# Reading a minibinder's interface with ATP synthase subunit delta

The target is subunit delta of ATP synthase from Armatimonadota, or possibly one domain of it.

Target sequence: MKDTRVAKRYAAALFSVAQRDGILDSVAEDLTLIERFLAEVPYLRAVLLQPLVSDEQKSKVASDAFGDRVTATTLSFLQLLIRKGREELVGETIRDFRELLAEFHNTVEASAATAVALTADQTDRLVASLRALTGKTVLLTTHIDPAILGGVVVRIGDTVIDGSVRGRLDNLEAHLLGSRTQGGAI

The site is mostly helical, mixing hydrophobic side chains with charged ones. The binder is a 66-residue minibinder of four helices.

Starting binder: NEEDEDESLEELLERMTRRARREGIGERADSEPVRERARSPESLEEMKENFKSPEAFRRWMRRRSQ

Predicted structure:
């Protein structure tokens, strides 16, 4: 199979440029259009993969087919793949870009305030519980708030979860680990 | 690849993008969202028809030239 590490590097480069320029959504839409055309239009794909067609000719075909429909960044990315002889990886690179975008959108920040520091183990279990609850990757920041007499208060997105007793954190942990629920009613 | 320091994939992509802009290729999406461009399903169906054969492809290329 093609080197998946190579495709990931191309996808990461495109993602980085698109993120810096604030055009992630636009590039994602462009890639969706390109992916569909290549999947549904066999002759276009065949021309781009043809070894006897020079990269200059392939680049012109890409420009003629997509130049009015996609950003300069997306078009240049296609042409970069052609120049490097990686046009066969375009589909895999698009999928890898989408994975990066999905991870980017599927991340939520959370904060936890406690009267005493959480152990690393308790922190890991809290993150896992929040991930199960939200379906998203959770970036947790913790801090000590003396106004909290005991337990934990979690703020995630617009939601506040007030688990003010340490035992409640342990119960949430047991629920999420899920392999043995016999001890607690969750 | 890209770790050669002379030119990362990001730098190469940026350079190619600057050249494309100088040549007037690729639209003005950099300063505004490109979601407003027409990417309709009808466009896909038209491309399928235009690229179904070498002859259809050549007709499509000629129409773009006119």
């Amino acid at each position: 199979m093609k080197d998946t590490r190579v495709a990931k590097r191309y996808a990461a480069a495109l993602f980085s440029v698109a993120q810096r320029d604030g055009i992630l959504d636009s590039v994602a839409e462009d890639l969706t259009l390109i992916e569909r055309f290549l999947a549904e239009v066999p002759y276009l794909r065949a021309v781009l993969l043809q070894p006897l067609v020079s990269d200059e000719q392939k680049s012109k075909v890409a420009s003629d087919a997509f130049g009015d429909r996609v950003t300069a960044t997306t078009l240049s990315f296609l042409q970069l793949l052609i120049r490097k002889g990686r046009e066969e990886l375009v589909g895999e690179t698009i999928r890898d870009f989408r994975e990066l975008l999905a991870e980017f959108h599927n991340t939520v920040e959370a904060s936890a305030a406690t009267a005493v520091a959480l152990t690393a183990d308790q922190t890991d279990r809290l993150v896992a519980s929040l991930r199960a609850l939200t379906g998203k990757t959770v970036l947790l920041t913790t801090h000590i708030d003396p106004a909290i007499l005991g337990g934990v208060v979690v703020r995630i997105g617009d939601t506040v979860i007030d688990g003010s007793v340490r035992g409640r954190l342990d119960n949430l942990e047991a629920h999420l680990l899920g392999s043995r629920t016999q001890g607690g009613a969750i | 690849n890209e770790e050669d320091e002379d030119e990362s994939l990001e730098e190469l992509l940026e350079r190619m993008t600057r050249r494309a802009r100088r040549e007037g290729i690729g639209e003005r999406a950099d300063s505004e969202p490109v979601r407003e461009r027409a990417r309709s399903p009808e466009s896909l169906e038209e491309m399928k028809e235009n690229f179904k054969s070498p002859e259809a492809f050549r007709r499509w290329m000629r129409r773009r030239s006119q």

Initially, binder helix 1 lies against target residues including L14, V17, S76 and L80, helix 2 reaches E29 and D30, and helices 3 and 4 meet F37, Y43 and D64. All structures and outcomes here are computed predictions, not measurements. Each mutant is made from, and compared with, the best design so far, called the working design.

## K to R at position 52

Binder K52, in helix 3, has no stable contact with the target. If arginine is introduced, the predicted verdict for binding is essentially no change. R52 finds no partner either, so the substitution probably just exchanges one unengaged positive charge for another. It is not kept.

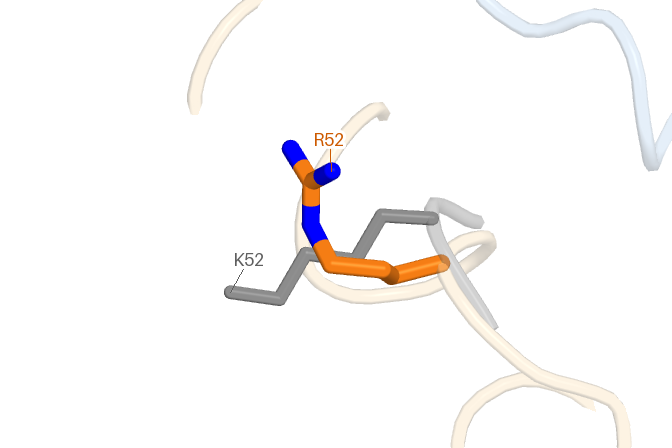
K to R at position 52, with the old side chain gray and the new one orange; target residues, blue in close-ups, are too distant to appear. In every panel, a dashed line is a polar contact in that particular model; some don't hold up in repeat predictions, and the text doesn't count them.

## R to W at position 19 and L to M at position 44

Binder R19 has no lasting partner, while L44 rests against target R36, F37 and E40. Together, the substitutions push predicted binding downward. The mutant cannot be placed confidently on the target, so contacts offer no explanation and neither substitution can be singled out. Both are dropped.

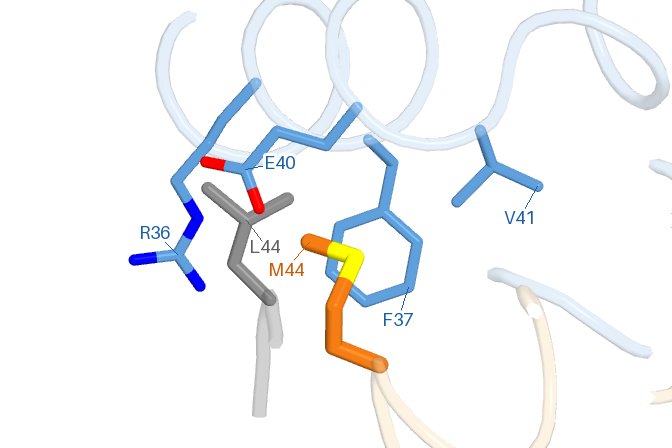
L to M at position 44, with target R36, F37, E40 and V41.

## F to Y at position 57

Binder F57, in helix 4, lies against target Y43 and V61. The tyrosine mutant has higher predicted affinity than the working design and replaces it. The binder shifts on the target, and Y57 now touches V61 and hydrogen-bonds to D64. Tyrosine likely suits this spot because its ring covers a hydrophobic side chain while its hydroxyl serves the neighboring carboxylate.

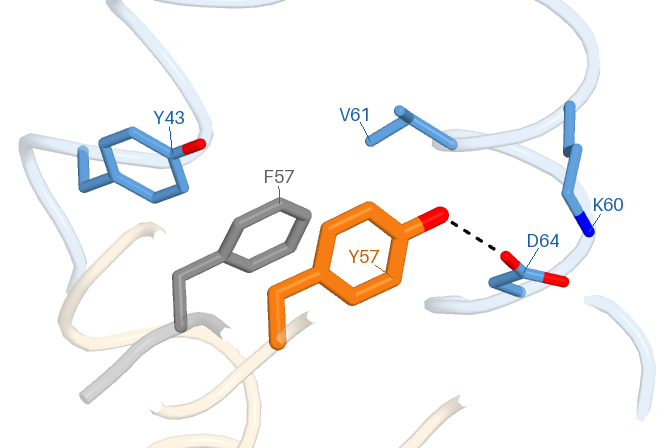
F to Y at position 57, with target Y43, K60, V61 and D64.

## L to I at position 9 and T to I at position 17

In helix 1, binder L9 touches target R9 and Y10, while T17 meets A72 and T73. Computed binding for this pair is about unaltered. I9 adds target A13 and I17 gives up A72, which may amount to an even trade. Neither is carried forward.

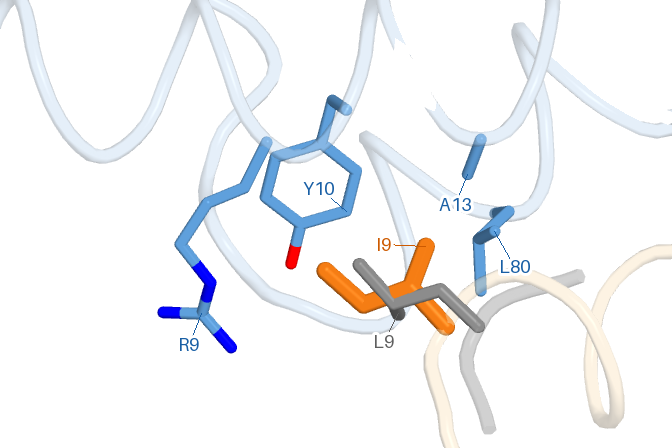
L to I at position 9, with target R9, Y10, A13 and L80.

## L to R at position 12 and E to V at position 27

Binder L12 contacts target L80, and E27, in the loop after helix 1, has no steady partner. Should the binder carry both substitutions, its affinity is predicted to rise, and both are kept.

R12 still reaches L80, though it sits near the like-charged target K84. V27 settles against target D68, R69 and V70, forming a backbone-to-backbone hydrogen bond with V70. Removing an acid near D68 and fastening loop to loop is a plausible source of the gain, but this mutant cannot divide the credit.

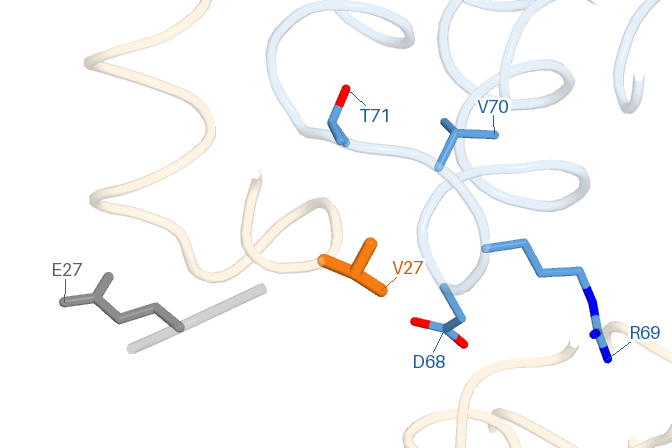
E to V at position 27, with target D68, R69, V70 and T71 and the old binder overlaid on the new pose.

## E to R at position 45

Binder E45, in helix 3, sits close to another acid, target E40. If arginine takes its place, the predicted verdict is improvement, and this becomes the working design. R45 makes no stable contact, so the benefit may come from relieving charge repulsion. Elsewhere, binder R35 gains a salt bridge to target E29 and a hydrogen bond to the S26 backbone, which may also contribute.

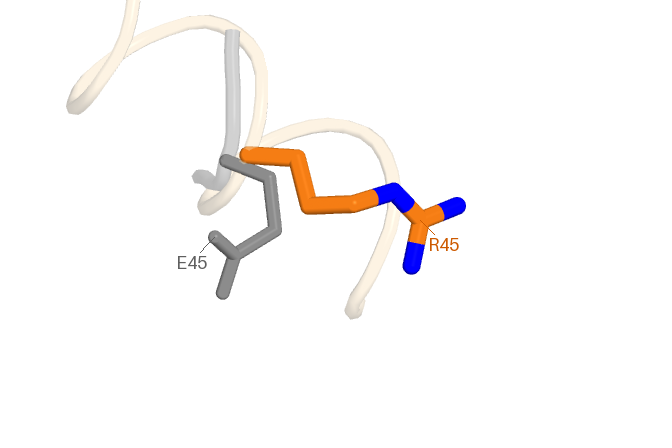
E to R at position 45, with no target residue near enough to draw.

## A to E at position 38 and S to I at position 43

Binder A38 and S43 both hydrogen-bond to target R69, the alanine through its backbone. Substituting both pushes predicted binding sharply downward, and the pair is discarded.

E38 forms a salt bridge with R69, and I43 touches F37 and R69. However, the earlier hydrogen bonds disappear, and binder R35 lets go of target S26 and E29. The larger side chains may disturb a close fit that one new salt bridge cannot repay.

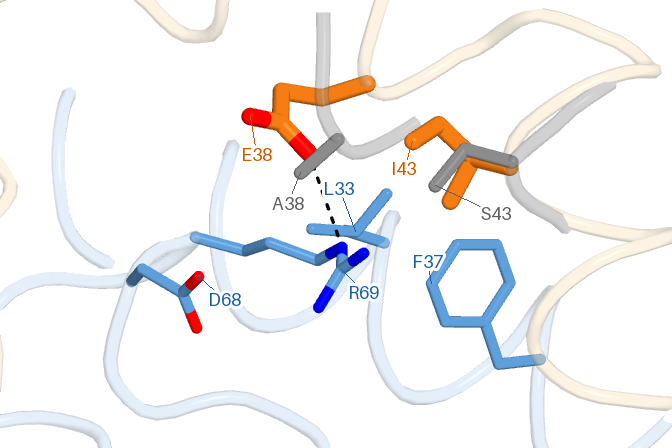
A to E at position 38 and S to I at position 43, with target L33, F37, D68 and R69 and the old binder overlaid on the new pose.

## R to Y at position 39 and W to G at position 60

Binder R39, in helix 2, forms salt bridges with target E29 and D30 and also contacts L33 and the R69 backbone. W60, in helix 4, leans on D64. This mutant's predicted affinity is lower, so it is set aside.

Y39 still meets E29 and L33 but cannot form salt bridges, and G60 loses touch with the target. Either the missing charge or glycine's tendency to loosen a helix could be responsible.

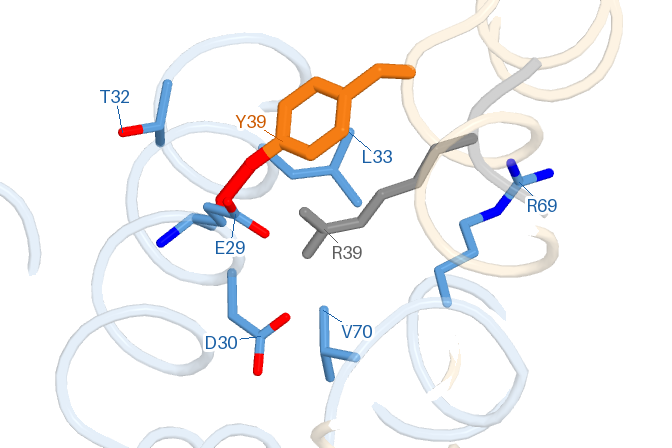
R to Y at position 39, with target E29, D30, T32, L33, R69 and V70.

## L to F at position 13

Binder L13 nestles among target L14, V17, S76 and F77. Computed binding with phenylalanine is much weaker, and leucine stays.

F13 keeps those neighbors and adds A13, T73 and L80, but binder E10, R12 and M16 each lose a contact. The ring is probably too bulky, nudging helix 1 out of its fit. Touching more of the target need not mean fitting it better.

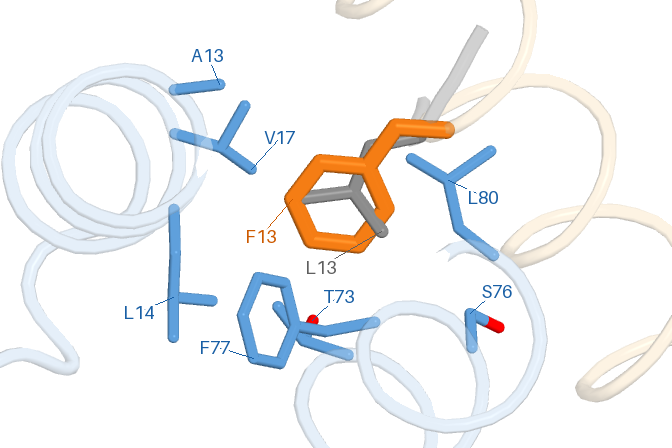
L to F at position 13, with target A13, L14, V17, T73, S76, F77 and L80.

## E to R at position 14 and I to L at position 25

Binder E14 touches target V17 and forms a salt bridge with R20, while loop residue I25 only grazes S63, A72 and L75. Should the binder carry both substitutions, its affinity is expected to rise. Both join the working design.

L25 now rests on target L75, and binder V27 regains side-by-side contact with V70. R14 keeps V17 but faces R20 with a like charge, and binder R39 loses D30 and L33. Better loop packing may outweigh these costs, although neither substitution is tested alone.

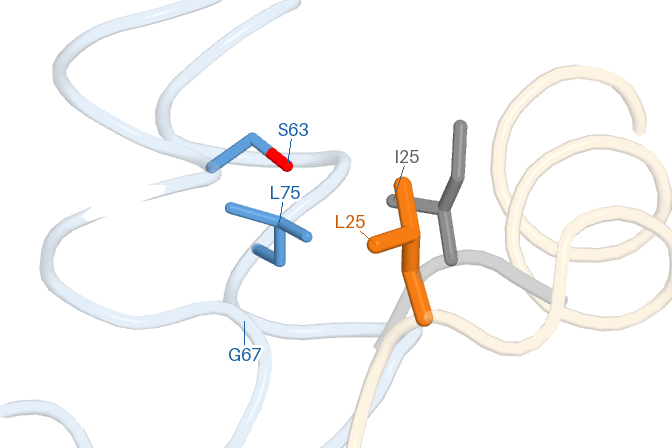
I to L at position 25, with target S63, G67 and L75.

## W to Y at position 60

Binder W60 lies against target D64. If tyrosine is introduced, the modelled verdict is no real change. Y60 only brushes D64, suggesting that the tryptophan's contact contributes little. The working design stays as it is.

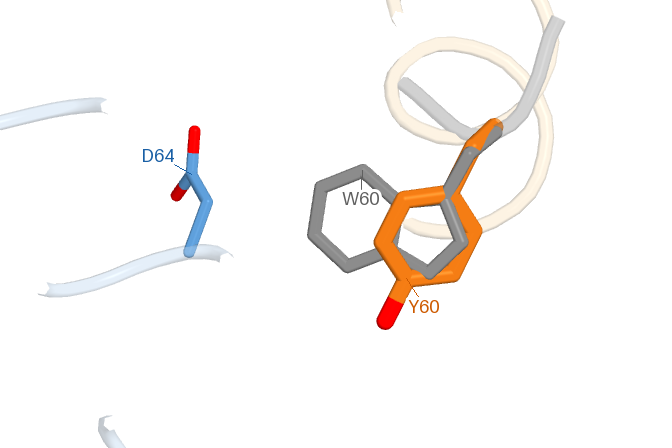
W to Y at position 60, with target D64.

## N to K at position 1 and W to A at position 60

Binder N1 skims target R83, and W60 rests on D64. These substitutions move predicted binding neither way and are not kept.

Neither new residue holds a contact, but binder M61 and R64 take up contacts with target D64, perhaps compensating. Tolerance of alanine hints that the earlier loss with Y39 and G60 came from position 39 or from glycine itself.

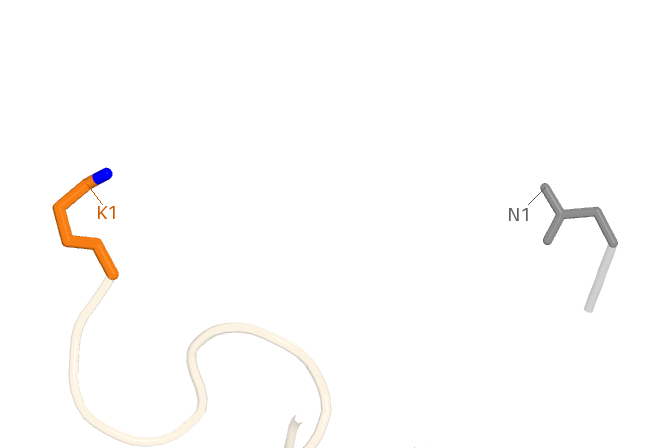
N to K at position 1, with the old binder overlaid on the new pose and no target residue in range.

## K to R at position 52, in the current background

Binder K52 now lies just within reach of target Y43. The arginine mutant's predicted affinity is similar to the working design's. R52 makes the same glancing contact, consistent with a peripheral position, and lysine is retained.

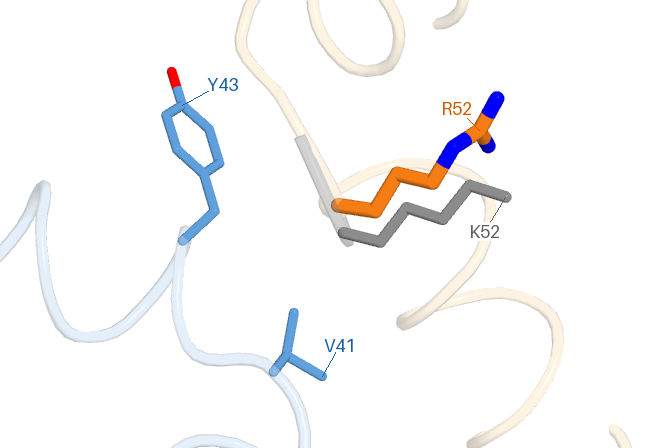
K to R at position 52, with target V41 and Y43.

## P to T at position 54 and Y to D at position 57

In helix 4, binder P54 sits on target Y43, while Y57 touches V61 and hydrogen-bonds to D64. Computed binding for this mutant is far weaker, and it is rejected.

T54 has no steady partner and D57 scarcely reaches Y43. Aspartate removes the ring and brings negative charge to the region of D64, a likely penalty, though losing proline may matter too.

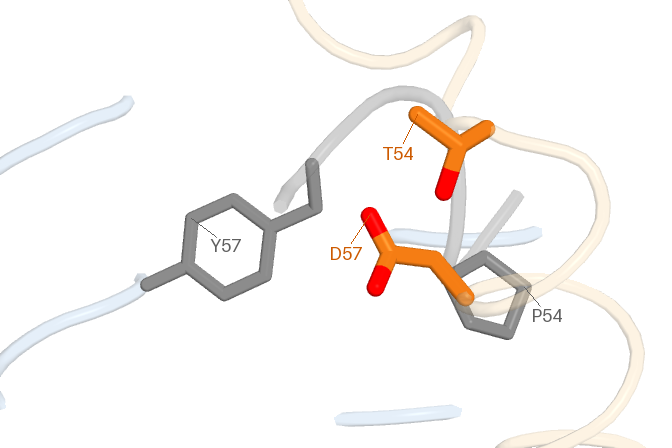
P to T at position 54 and Y to D at position 57, with the old binder overlaid on the new pose and no target residue in range.

## V to A at position 27

Binder V27 lies along target D68, R69 and V70, its backbone bonded to that of V70. Should the binder carry alanine, its affinity is predicted to fall, so valine remains.

A27 only grazes target A72, the backbone bond is gone, and binder L25 leaves L75. This single substitution suggests that valine's branched side chain holds the loop where its backbone can pair with the target.

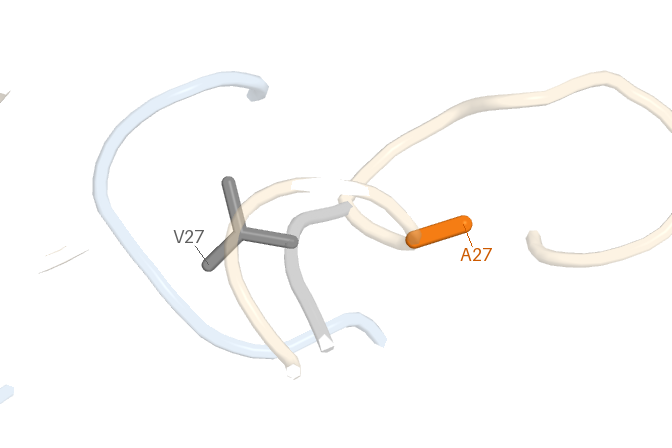
V to A at position 27, with the old binder overlaid on the new pose and no target residue in range.

## K to A at position 48

Binder K48, in helix 3, forms a salt bridge with target E40. If alanine is introduced, the predicted verdict is little change. A48 loses the bridge and only skims V41. The charge pair may be worth little because water competes for both partners. The substitution is not adopted.

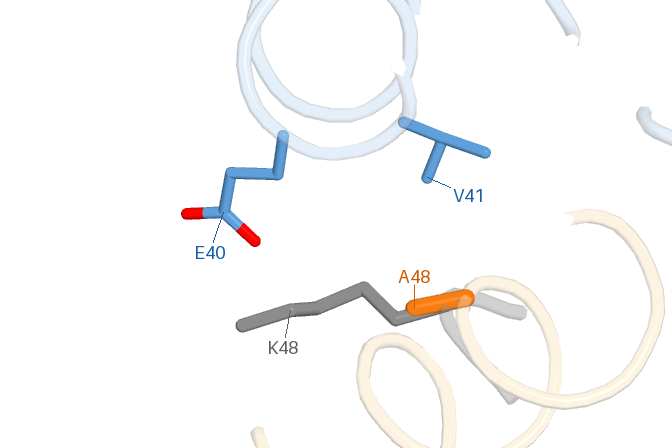
K to A at position 48, with target E40 and V41.

## R to M at position 21

Binder R21, in helix 1, makes only faint contact with target D21, A72 and T73. Methionine pushes predicted binding downward and is dropped.

M21 rests on A72, while binder E10 loses its salt bridge to target R20. Arginine may offer a longer-range attraction to D21, but the contacts do not settle the cause.

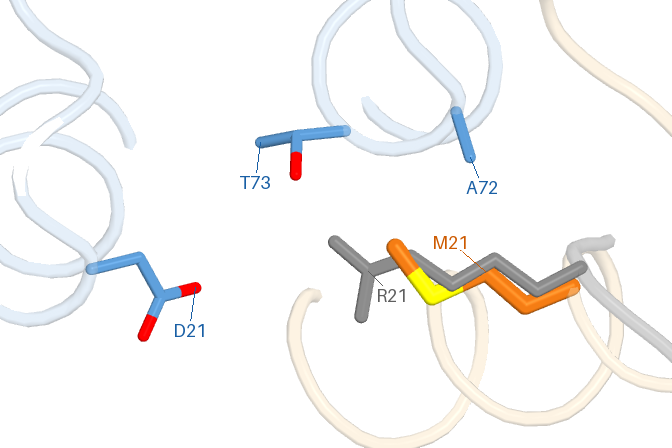
R to M at position 21, with target D21, A72 and T73.

## L to F at position 9 and E to D at position 10

Binder L9 touches target R9 and Y10. E10 hydrogen-bonds to S16, contacts V17 and forms a salt bridge with R20. This mutant's predicted affinity is far lower, and it is not kept.

F9 leaves R9 and spreads over Y10, A13, F77 and L80, while D10 loses both polar bonds. Aspartate is probably too short, and the ring may also crowd helix 1; their effects cannot be separated.

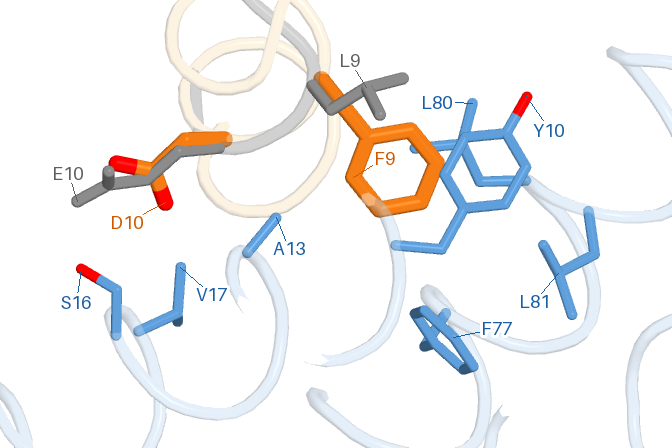
L to F at position 9 and E to D at position 10, with target Y10, A13, S16, V17, F77, L80 and L81.

## The final design and what the target wants

The best design carries L to R at position 12, E to R at 14, I to L at 25, E to V at 27, E to R at 45 and F to Y at 57. It is predicted to bind far better than the starting binder, with a confidently modelled interface.

Final binder: NEEDEDESLEERLRRMTRRARREGLGVRADSEPVRERARSPESLREMKENFKSPEAYRRWMRRRSQ

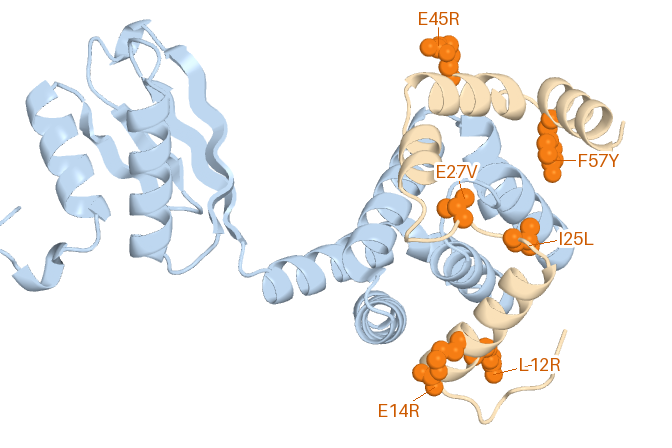
The final complex, with the target pale blue, the binder pale orange and side chains that differ from the start as orange spheres.

The clearest predictions, from single substitutions, favor leucine at binder position 13 among target L14, V17 and F77, valine at 27 against the D68 to V70 loop, and tyrosine at 57 beside V61 and D64. They also favor arginine over glutamate at 45, near target E40, and over methionine at 21.

Paired substitutions give more tentative support to an aliphatic residue at binder position 9, glutamate at 10, leucine at 25, small residues at 38 and 43 around target R69, and arginine at 39 facing E29. Positions 48, 52 and 60 appear tolerant, though glycine at 60 remains suspect.

Overall, the predictions favor side chains sized to fit over those that simply touch more. They argue against an aromatic ring at binder position 13, trimming position 27 to alanine, and placing acids near target E40 or, less certainly, D64.